Shaping a nanobody to the PH domain of a yeast sterol glucosyltransferase

The target is the PH domain of sterol 3-beta-glucosyltransferase from Saccharomyces cerevisiae: SVKMSGNLNIRTKLIRSTRYWCVLKNHLFSMYTSSTELYFPVLTIDLREVQKIETQKHTLNGSATKTFKLYTDESTFKFNADSEFSAKSWVNALKKEQF

The starting binder is a nanobody of 122 residues: QVQLVESGGGVVQAGGSLRLSCAASGSTVSLLPMAWYRQAPGNVRRLVAAISADGRVTNYEDSVRGRFTISRDNAENTVSLQMNSLKPEDTAIYYCNVLGIYYRGRREYESWGQGTQVTVSS

Predicted structure:
């Protein structure tokens, strides 16, 4: 069953900063162009291939804490959540599904 | 890790039919959308047909719509492409792979099998 879902802004070398509907189900983290058409994701990341998942450490102003990253062998996926709480919630959920 | 083996190609007359099969290994394949691609000599590999993880939604390149049918059997970890009314333009090496996935670790999603040759004579 779906463990978590919601909108995130995603940026990688391959993908311009774009807002996707993201779904965490089993060990798969999938990204869709719409929350109503969940059949053909643009991107799916197998979390078992992710080496590290971390929130970006905040500065004194706190704004950087809305970002989290997934590190793989050859690339880093950067996500911006709508809030610090959302970013931390995503990171906690993603870490649980790595194992 | 996901490994993909294509089969079922051959030589057939225009108007004929072939059924391609893709055997997949790895427990995660049943959770992923899958697709068939083809590559004609001197051309890039192009998407032909796609099927959702649960098998309920399909999509096709315009030139094959109505002639080709993609299907899957998640219990057997297989994906198939029924090709009817074949034309010389369908001549290509056909490959199966996961659809629309970018993740680190090239081995699973940038690895292609040998493919299976389809040759349609006029």
């Amino acid at each position: 069953s779906v463990k978590m879902s919601g909108n995130l802004n995603i940026r990688t070398k391959l993908i311009r900063s774009t807002r996707y509907w993201c779904v965490l189900k089993n060990h798969l983290f999938s990204m869709y162009t719409s929350s109503t058409e969940l059949y053909f994701p643009v991107l799916t990341i197998d979390l078992r291939e992710v080496q590290k998942i971390e929130t970006q450490k905040h500065t004194l102003n706190g704004s950087a804490t809305k970002t989290f990253k997934l590190y793989t062998d050859e690339s880093t996926f950067k996500f911006n959540a709508d809030s610090e709480f959302s970013a931390k919630s995503w990171v906690n959920a993603l870490k649980k599904e790595q194992f | 890790q996901v490994q993909l083996v294509e089969s079922g190609g051959g030589v057939v007359q225009a108007g004929g039919s072939l059924r391609l099969s893709c055997a997949a290994s790895g427990s995660t394949v049943s959770l992923l959308p899958m697709a068939w691609y083809r590559q004609a000599p001197g051309n890039v590999r192009r998407l032909v047909a796609a099927i959702s993880a649960d098998g309920r939604v399909t999509n096709y390149e315009d030139s094959v719509r109505g002639r080709f049918t993609i299907s899957r059997d998640n219990a057997e970890n297989t994906v198939s492409l029924q090709m009817n009314s074949l034309k010389p333009e369908d001549t290509a090496i056909y490959y199966c792979n996961v659809l629309g996935i970018y993740y680190r670790g090239r081995r699973e999603y940038e690895s292609w099998g040998q493919g299976t040759q389809v040759t349609v004579s006029s």

Residues are numbered sequentially along each chain, not by an antibody convention. All structures and binding outcomes here come from computation, and none from experiment.

The site combines a target loop bearing Y39, F40 and P41, the strand that follows it from V42 to D46, and neighbors including H27, L28 and the acidic pair D73 and E74. At the start, the binder's P33, A50, S52, V57 and L99 gather around target F40. In CDR1, binder T28 and L31 meet target H27 and L28, respectively. In CDR3, binder Y103 rests against target I45, and binder R106 forms a salt bridge with target E74. Mutations are always in the binder, and each mutant is built from and compared with the best design so far, initially the starting sequence.

Grafting T28→I and Y103→V onto the starting design leaves its predicted grip about unchanged. Isoleucine meets target H27 just as threonine did. The compact valine keeps the tyrosine's contact with target I45, adds T72 and F77, and makes backbone hydrogen bonds to T44 and D46. These additions bring no net advantage, and neither mutation is kept.

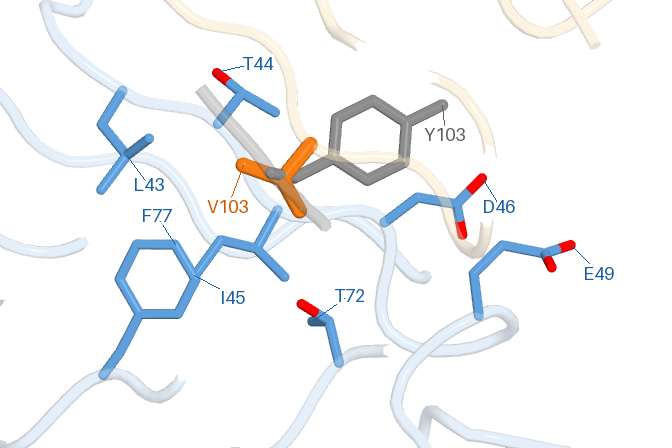
Y103→V near target T44, I45, D46, T72 and F77, with the old side chain gray, the new one orange and target residues blue. Dashes in these pictures mark polar contacts in a single prediction; the description keeps to bonds found in a majority of the models.

In the Y103→F, R107→P mutant, predicted recognition is about equal to that of the starting design. Without the hydroxyl, the CDR3 ring trades target I45 for L14, L43 and F77, and its backbone bonds to T44 and D46. Position 107 has no steady contact as either residue. One hydrophobic arrangement seems to replace another of similar worth, and the starting design stays.

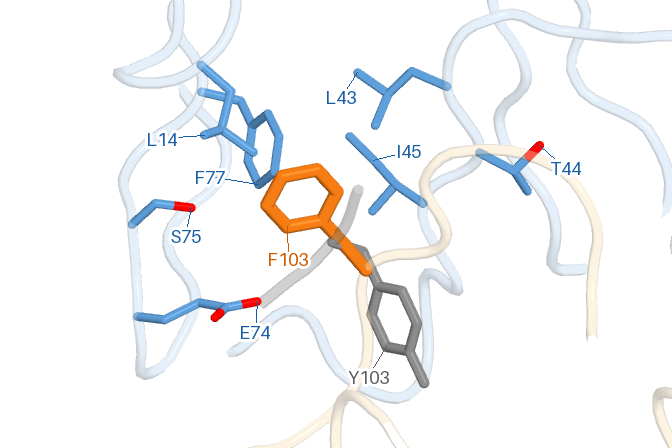
Y103→F near target L14, L43, T44 and F77.

With L32→G and Y103→F, the binder likely ranks below the starting design. No reliable bound arrangement emerges. Since F103 was tolerated in the previous mutant, suspicion falls on the glycine. Binder L32 only grazes target L28 and T44, but removing its side chain may leave CDR1 too flexible.

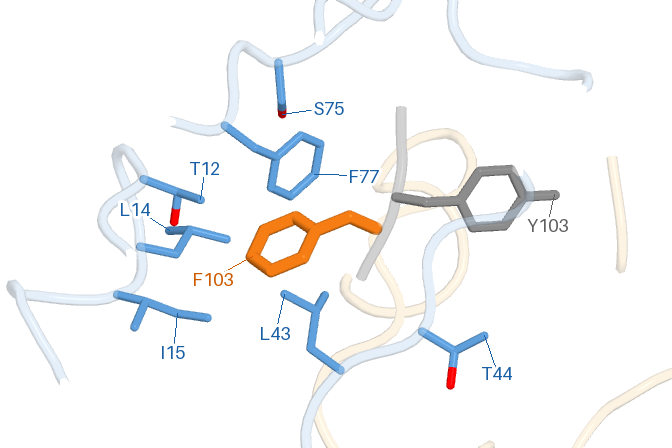
Y103→F among target L14, L43, T44 and F77.

Introducing T58→W and G100→L weakens the predicted grip. Binder T58 has no steady target contact, while G100 lies at the base of CDR3, brushing target P41 and V42. The mutant cannot be docked with confidence. A leucine may not fit where glycine approaches the target, though the bulky tryptophan could also be responsible.

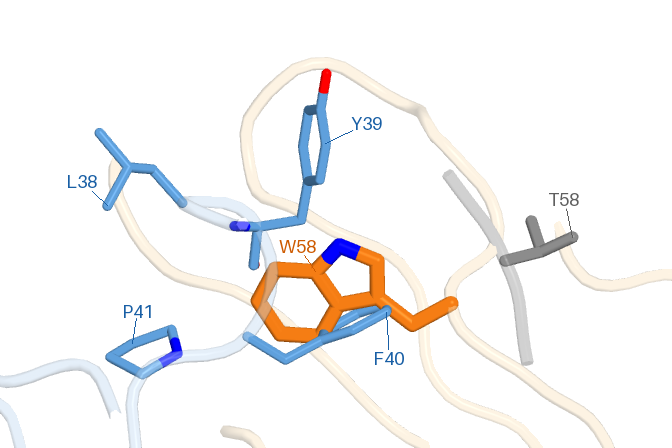
T58→W, with the mutant laid onto the earlier design's pose, near target L38, Y39, F40 and P41.

In the L32→Y, G100→P mutant, predicted recognition is poorer than in the starting design. Again the placement is uncertain, leaving no new contacts to read. Tyrosine needs more room than leucine near target L28, and proline restricts the backbone and removes an amide hydrogen near target V42. Either could disturb the fit.

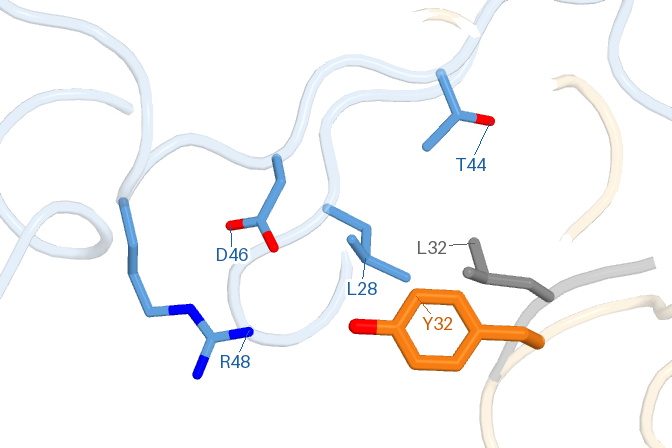
L32→Y near target L28, T44, D46 and R48.

With M34→L and Y103→V, the binder likely ranks above the starting design. V103 again sits among target I45, T72 and F77, with backbone hydrogen bonds to T44 and D46, and binder I101 gains contact with target L14. Valine favors an extended backbone, which suits pairing with a strand. Yet it brought no net gain alongside T28→I, so L34 may contribute. Position 34 has no steady target contact before or after, and any effect is presumably internal to the nanobody. Both mutations are carried forward.

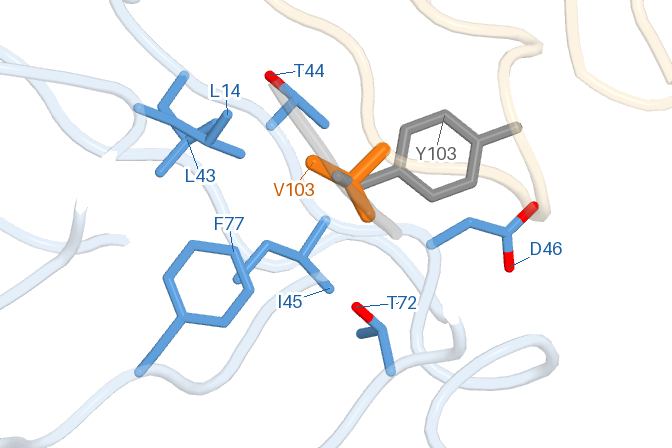
Y103→V near target L14, T44, I45, D46, T72 and F77.

Grafting A50→I and I51→V onto this new best design loosens its predicted grip. In CDR2, position 50 still lies against target F40, and position 51 still only skims it. The contacts do not explain the loss, although isoleucine may crowd a ring that alanine accommodates.

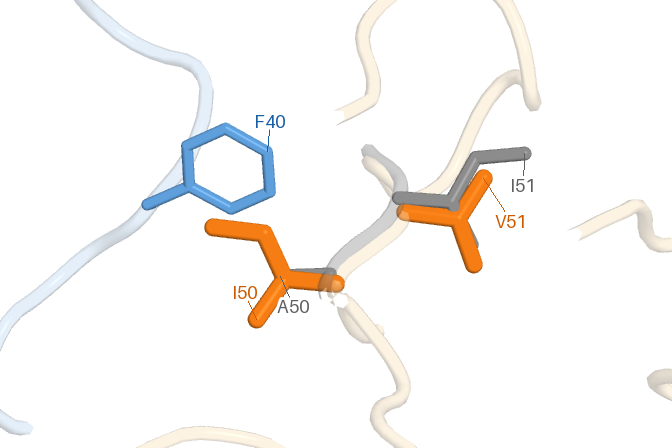
A50→I and I51→V beside target F40.

In the R106→K, Y109→R mutant, predicted recognition roughly matches that of the best design so far. Lysine gives up the salt bridge to target E74 for a hydrogen bond to D73 involving backbone. R109 leaves the tyrosine's partner, target L14, to bridge to D73 and touch E74, while binder V103 adds target L43 and E74. The acidic pair retains a positive partner, which may explain the even exchange. Neither mutation is kept.

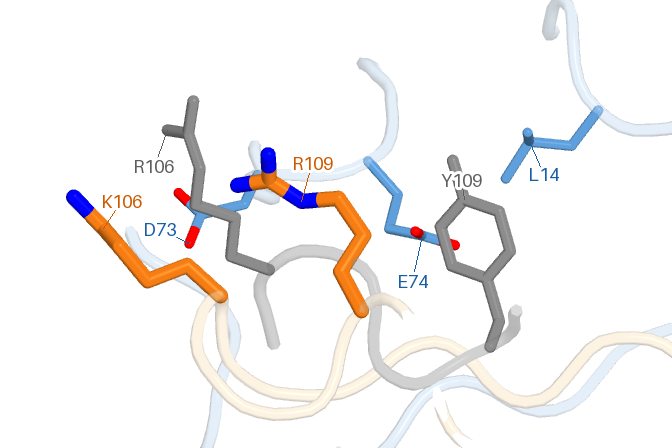
R106→K and Y109→R near target L14, D73 and E74.

With T28→I and L31→F, the binder likely ranks above the best design so far. Position 28 moves from target H27 to target L28, a good nonpolar match for isoleucine. Binder L31 had touched both N26 and L28 of the target, whereas F31 rests on N26 alone. Farther away, binder R107 gains a hydrogen bond to target E74 involving backbone. The two CDR1 residues may share this surface better, though neither can take sole credit. Both are carried forward.

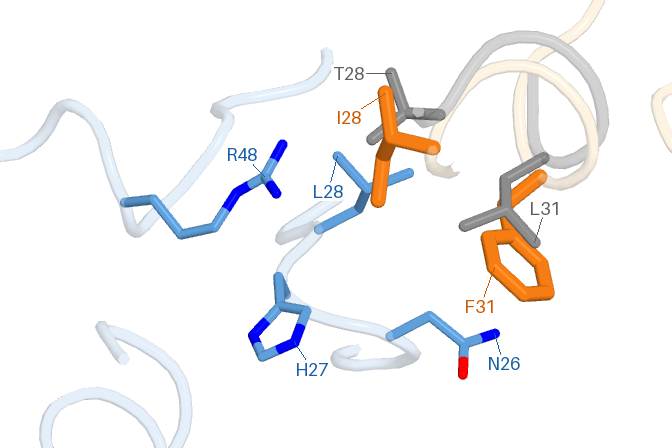
T28→I and L31→F near target N26, H27, L28 and R48.

Restoring two original residues, through I28→T and V103→Y, weakens the predicted grip. Threonine makes only glancing contact with target L28, which binder F31 now touches, and binder R107 loses its bond to target E74. The tyrosine keeps the valine's contacts, reaches target L14, and hydrogen-bonds to T72 and S75. A longer contact list evidently need not mean a better design, and the weaker CDR1 packing may outweigh it.

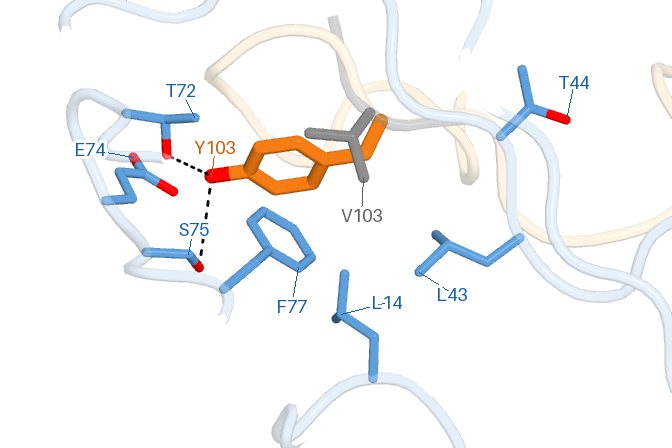
V103→Y near target L14, T44, T72, S75 and F77.

In the L32→I, G105→R mutant, predicted recognition is far poorer than in the best design so far. Binder L32 by now sits firmly against target L28, which isoleucine only brushes. G105 lay at the edge of target E49 and D73, yet arginine finds no steady partner despite its complementary charge. Binder I101 loses target L14, Y102 loses target T44, and V103 loses its backbone bond to target D46. This spread of losses suggests that CDR3 may depend on glycine for its shape.

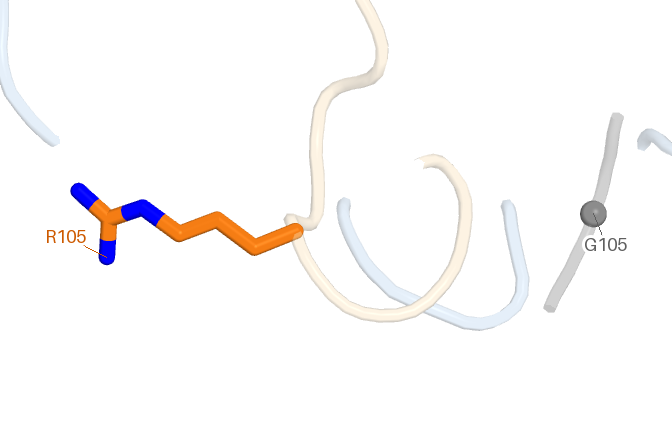
G105→R, with the old binder laid onto the new pose and no target residue near enough to draw.

With I51→L and R107→Y, the binder likely ranks below the best design so far. Position 51 remains marginal to target F40. Tyrosine scarcely reaches target E74, where arginine had both packing and a hydrogen bond, and binder I101 loses target L14. A new hydrogen bond from binder S27 to target R48 apparently does not compensate.

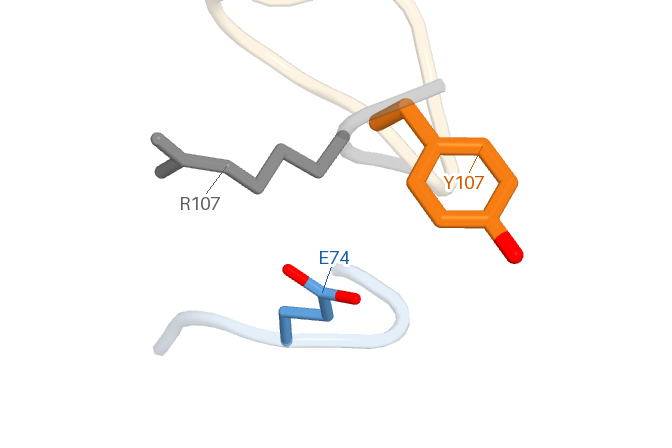
R107→Y beside target E74.

Grafting G105→H and R106→T onto the best design so far greatly loosens its predicted grip. Histidine, like arginine at 105, makes no steady contact. R106, which in the current design forms its salt bridge with target D73, becomes a short neutral residue that just brushes E74, and binder R107 loses its bond to E74. Lost charge pairing and an altered loop are both plausible causes.

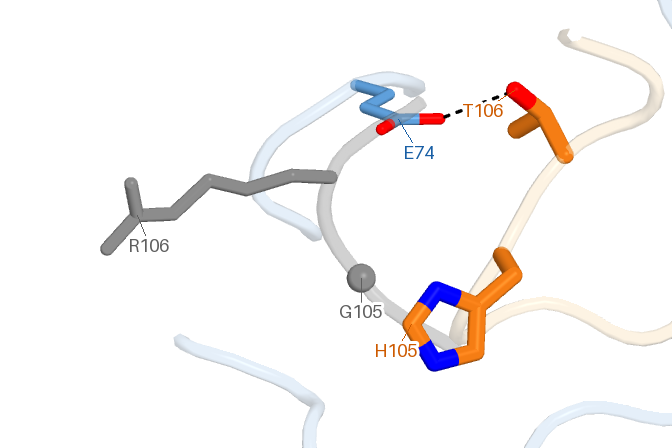
G105→H and R106→T near target E74, with the old binder laid onto the new pose.

In the F31→Y, R106→E mutant, predicted recognition is poorer than in the best design so far. The ring at 31 stays against target N26. Glutamate, however, forfeits the salt bridge to target D73 and brings negative charge toward an acidic patch, and binder R107 again loses its bond to target E74. The charge reversal is the likelier cause.

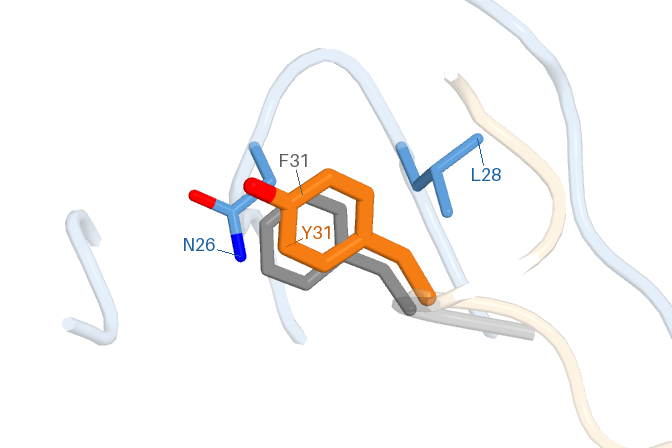
F31→Y near target N26 and L28.

With I28→E and V103→M, the binder likely ranks far below the best design so far. Glutamate abandons target L28 for a salt bridge with R48, but this puts it close to the like charge of D46. Methionine touches target D46, losing the valine's hydrophobic partners and backbone bonds. The whole binder shifts, and its I101 loses target L14, L43 and the backbone bond to T44. Scattered new contacts from binder residues 101, 102 and 104 seem a poor substitute for the strand pairing.

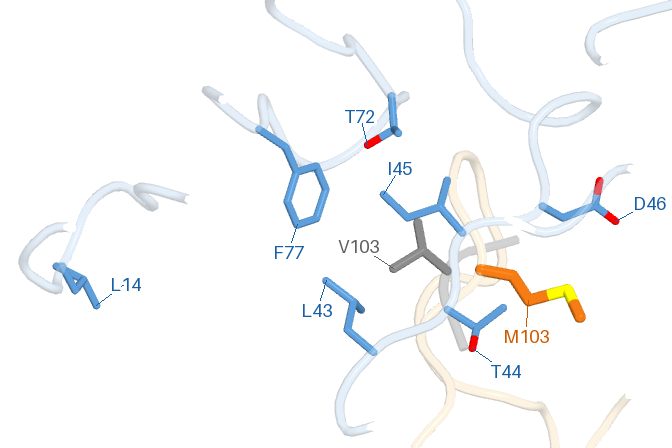
V103→M near target T44, I45, D46, T72 and F77.

Introducing L99→S and I101→H tightens the predicted grip. Serine retreats from target F40, making only light contact with it and P41. Histidine gives up target L14 but keeps L43 and the backbone bond to T44, while adding a backbone bond to V42 and a hydrogen bond to E74. Its polar ring seems well suited to a spot between a leucine and a glutamate. Binder V103 loses its backbone bond to target D46, and R107 its bond to target E74, yet the balance is favorable. Both mutations are carried forward, their separate contributions unresolved.

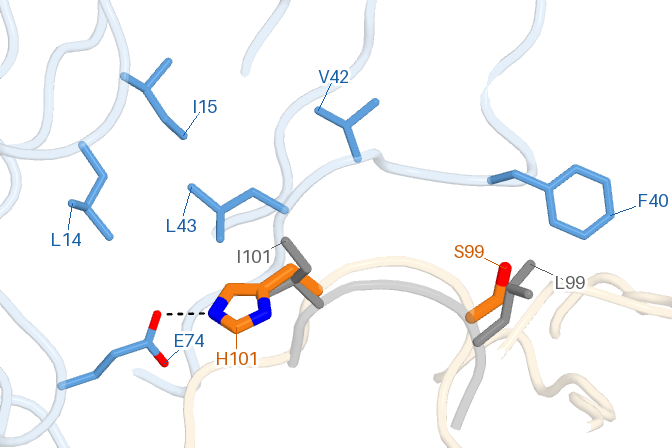
I101→H and L99→S near target L14, F40, V42, L43 and E74.

In the S27→G, R106→K mutant, predicted recognition falls below that of this new best design. Glycine removes a light contact with target R48. R106 now only grazes target D73, whereas lysine makes a hydrogen bond to it involving backbone. Binder V103 regains its backbone bond to target D46, but H101 no longer rests against target E74. These mixed changes do not clearly explain the decline.

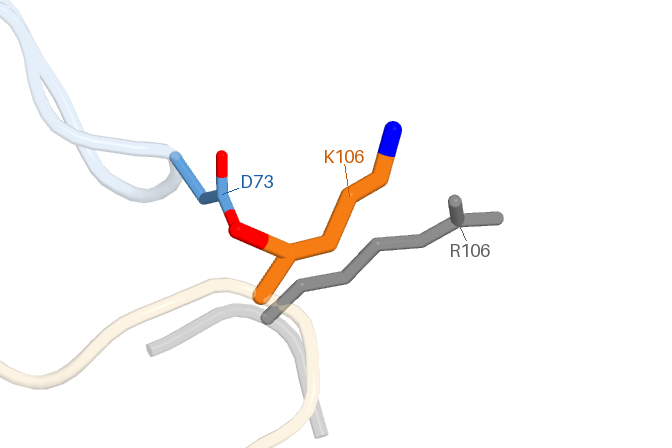
R106→K beside target D73.

With S52→T and G100→D, the binder likely ranks far below the best design so far. No dependable binding geometry is found. Threonine adds a methyl group where serine nestles against target Y39 and F40, and aspartate brings bulk and charge toward the nonpolar target P41 and V42. Every mutant replacing G100 has been hard to place, which suggests a need for glycine, although each carries a second mutation.

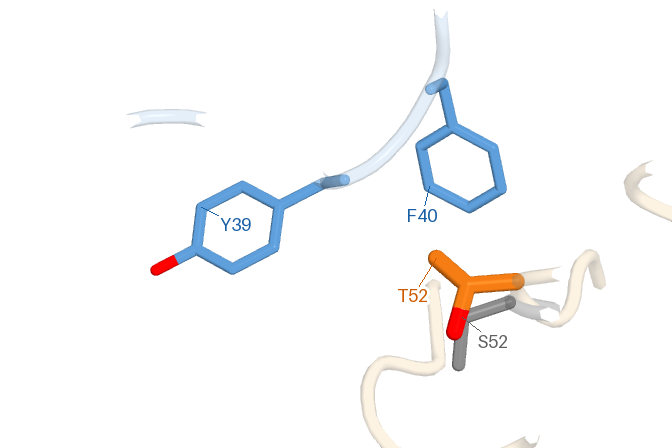
S52→T beside target Y39 and F40.

Grafting I28→V and S99→G onto the best design so far greatly weakens its predicted grip. Valine still meets target L28, while glycine loses the serine's faint contact with target F40 and P41. Such small differences do not account for so large a drop. One possibility is that consecutive glycines at 99 and 100 make the base of CDR3 too mobile.

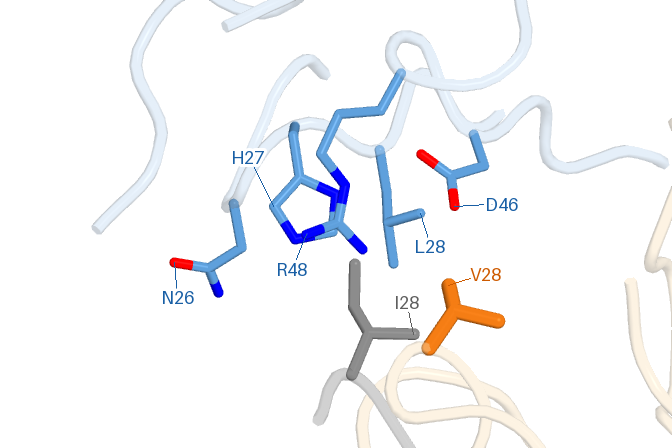
I28→V near target N26, H27, L28, D46 and R48.

The best design overall carries T28→I, L31→F, M34→L, L99→S, I101→H and Y103→V. It is predicted to bind far better than the starting nanobody, with a confidently modelled interface.

Its sequence is: QVQLVESGGGVVQAGGSLRLSCAASGSIVSFLPLAWYRQAPGNVRRLVAAISADGRVTNYEDSVRGRFTISRDNAENTVSLQMNSLKPEDTAIYYCNVSGHYVRGRREYESWGQGTQVTVSS

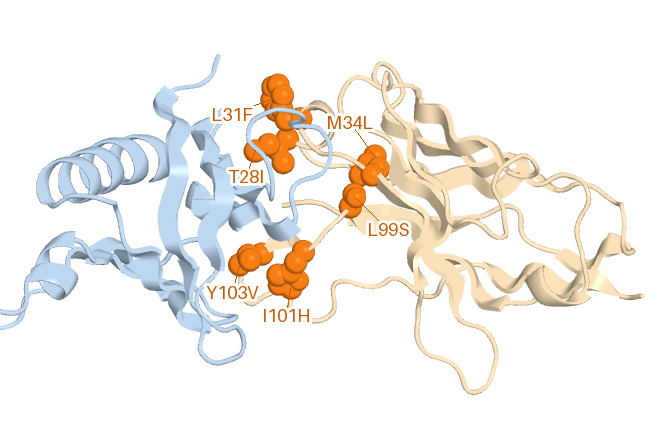
The final complex, with the target pale blue, the binder pale orange and side chains that differ from the start as orange spheres.

For this target, the predictions favor a CDR3 that pairs its backbone with the strand at V42 and T44. Binder H101 supplies a polar ring between target L43 and E74, Y102 lies against target T44 and hydrogen-bonds to D46, and V103 offers a compact hydrophobe to target I45, T72 and F77. In CDR1, they favor I28 and L32 against target L28, F31 against target N26, and leucine at 34, away from the interface. Around target Y39 and F40, the preferred set is the modestly sized P33, A50, S52 and V57.

The predictions also favor keeping glycine at binder positions 100 and 105, a small side chain at 99, and arginine at 106 and 107 near the acidic pair. They argue against negative charge at binder 28 or 106, extra bulk at 50 or 52, replacing L32, and new glycines at 27 or 99. Because the mutations come in pairs, these preferences are inferences about combinations, and less certain for any single residue.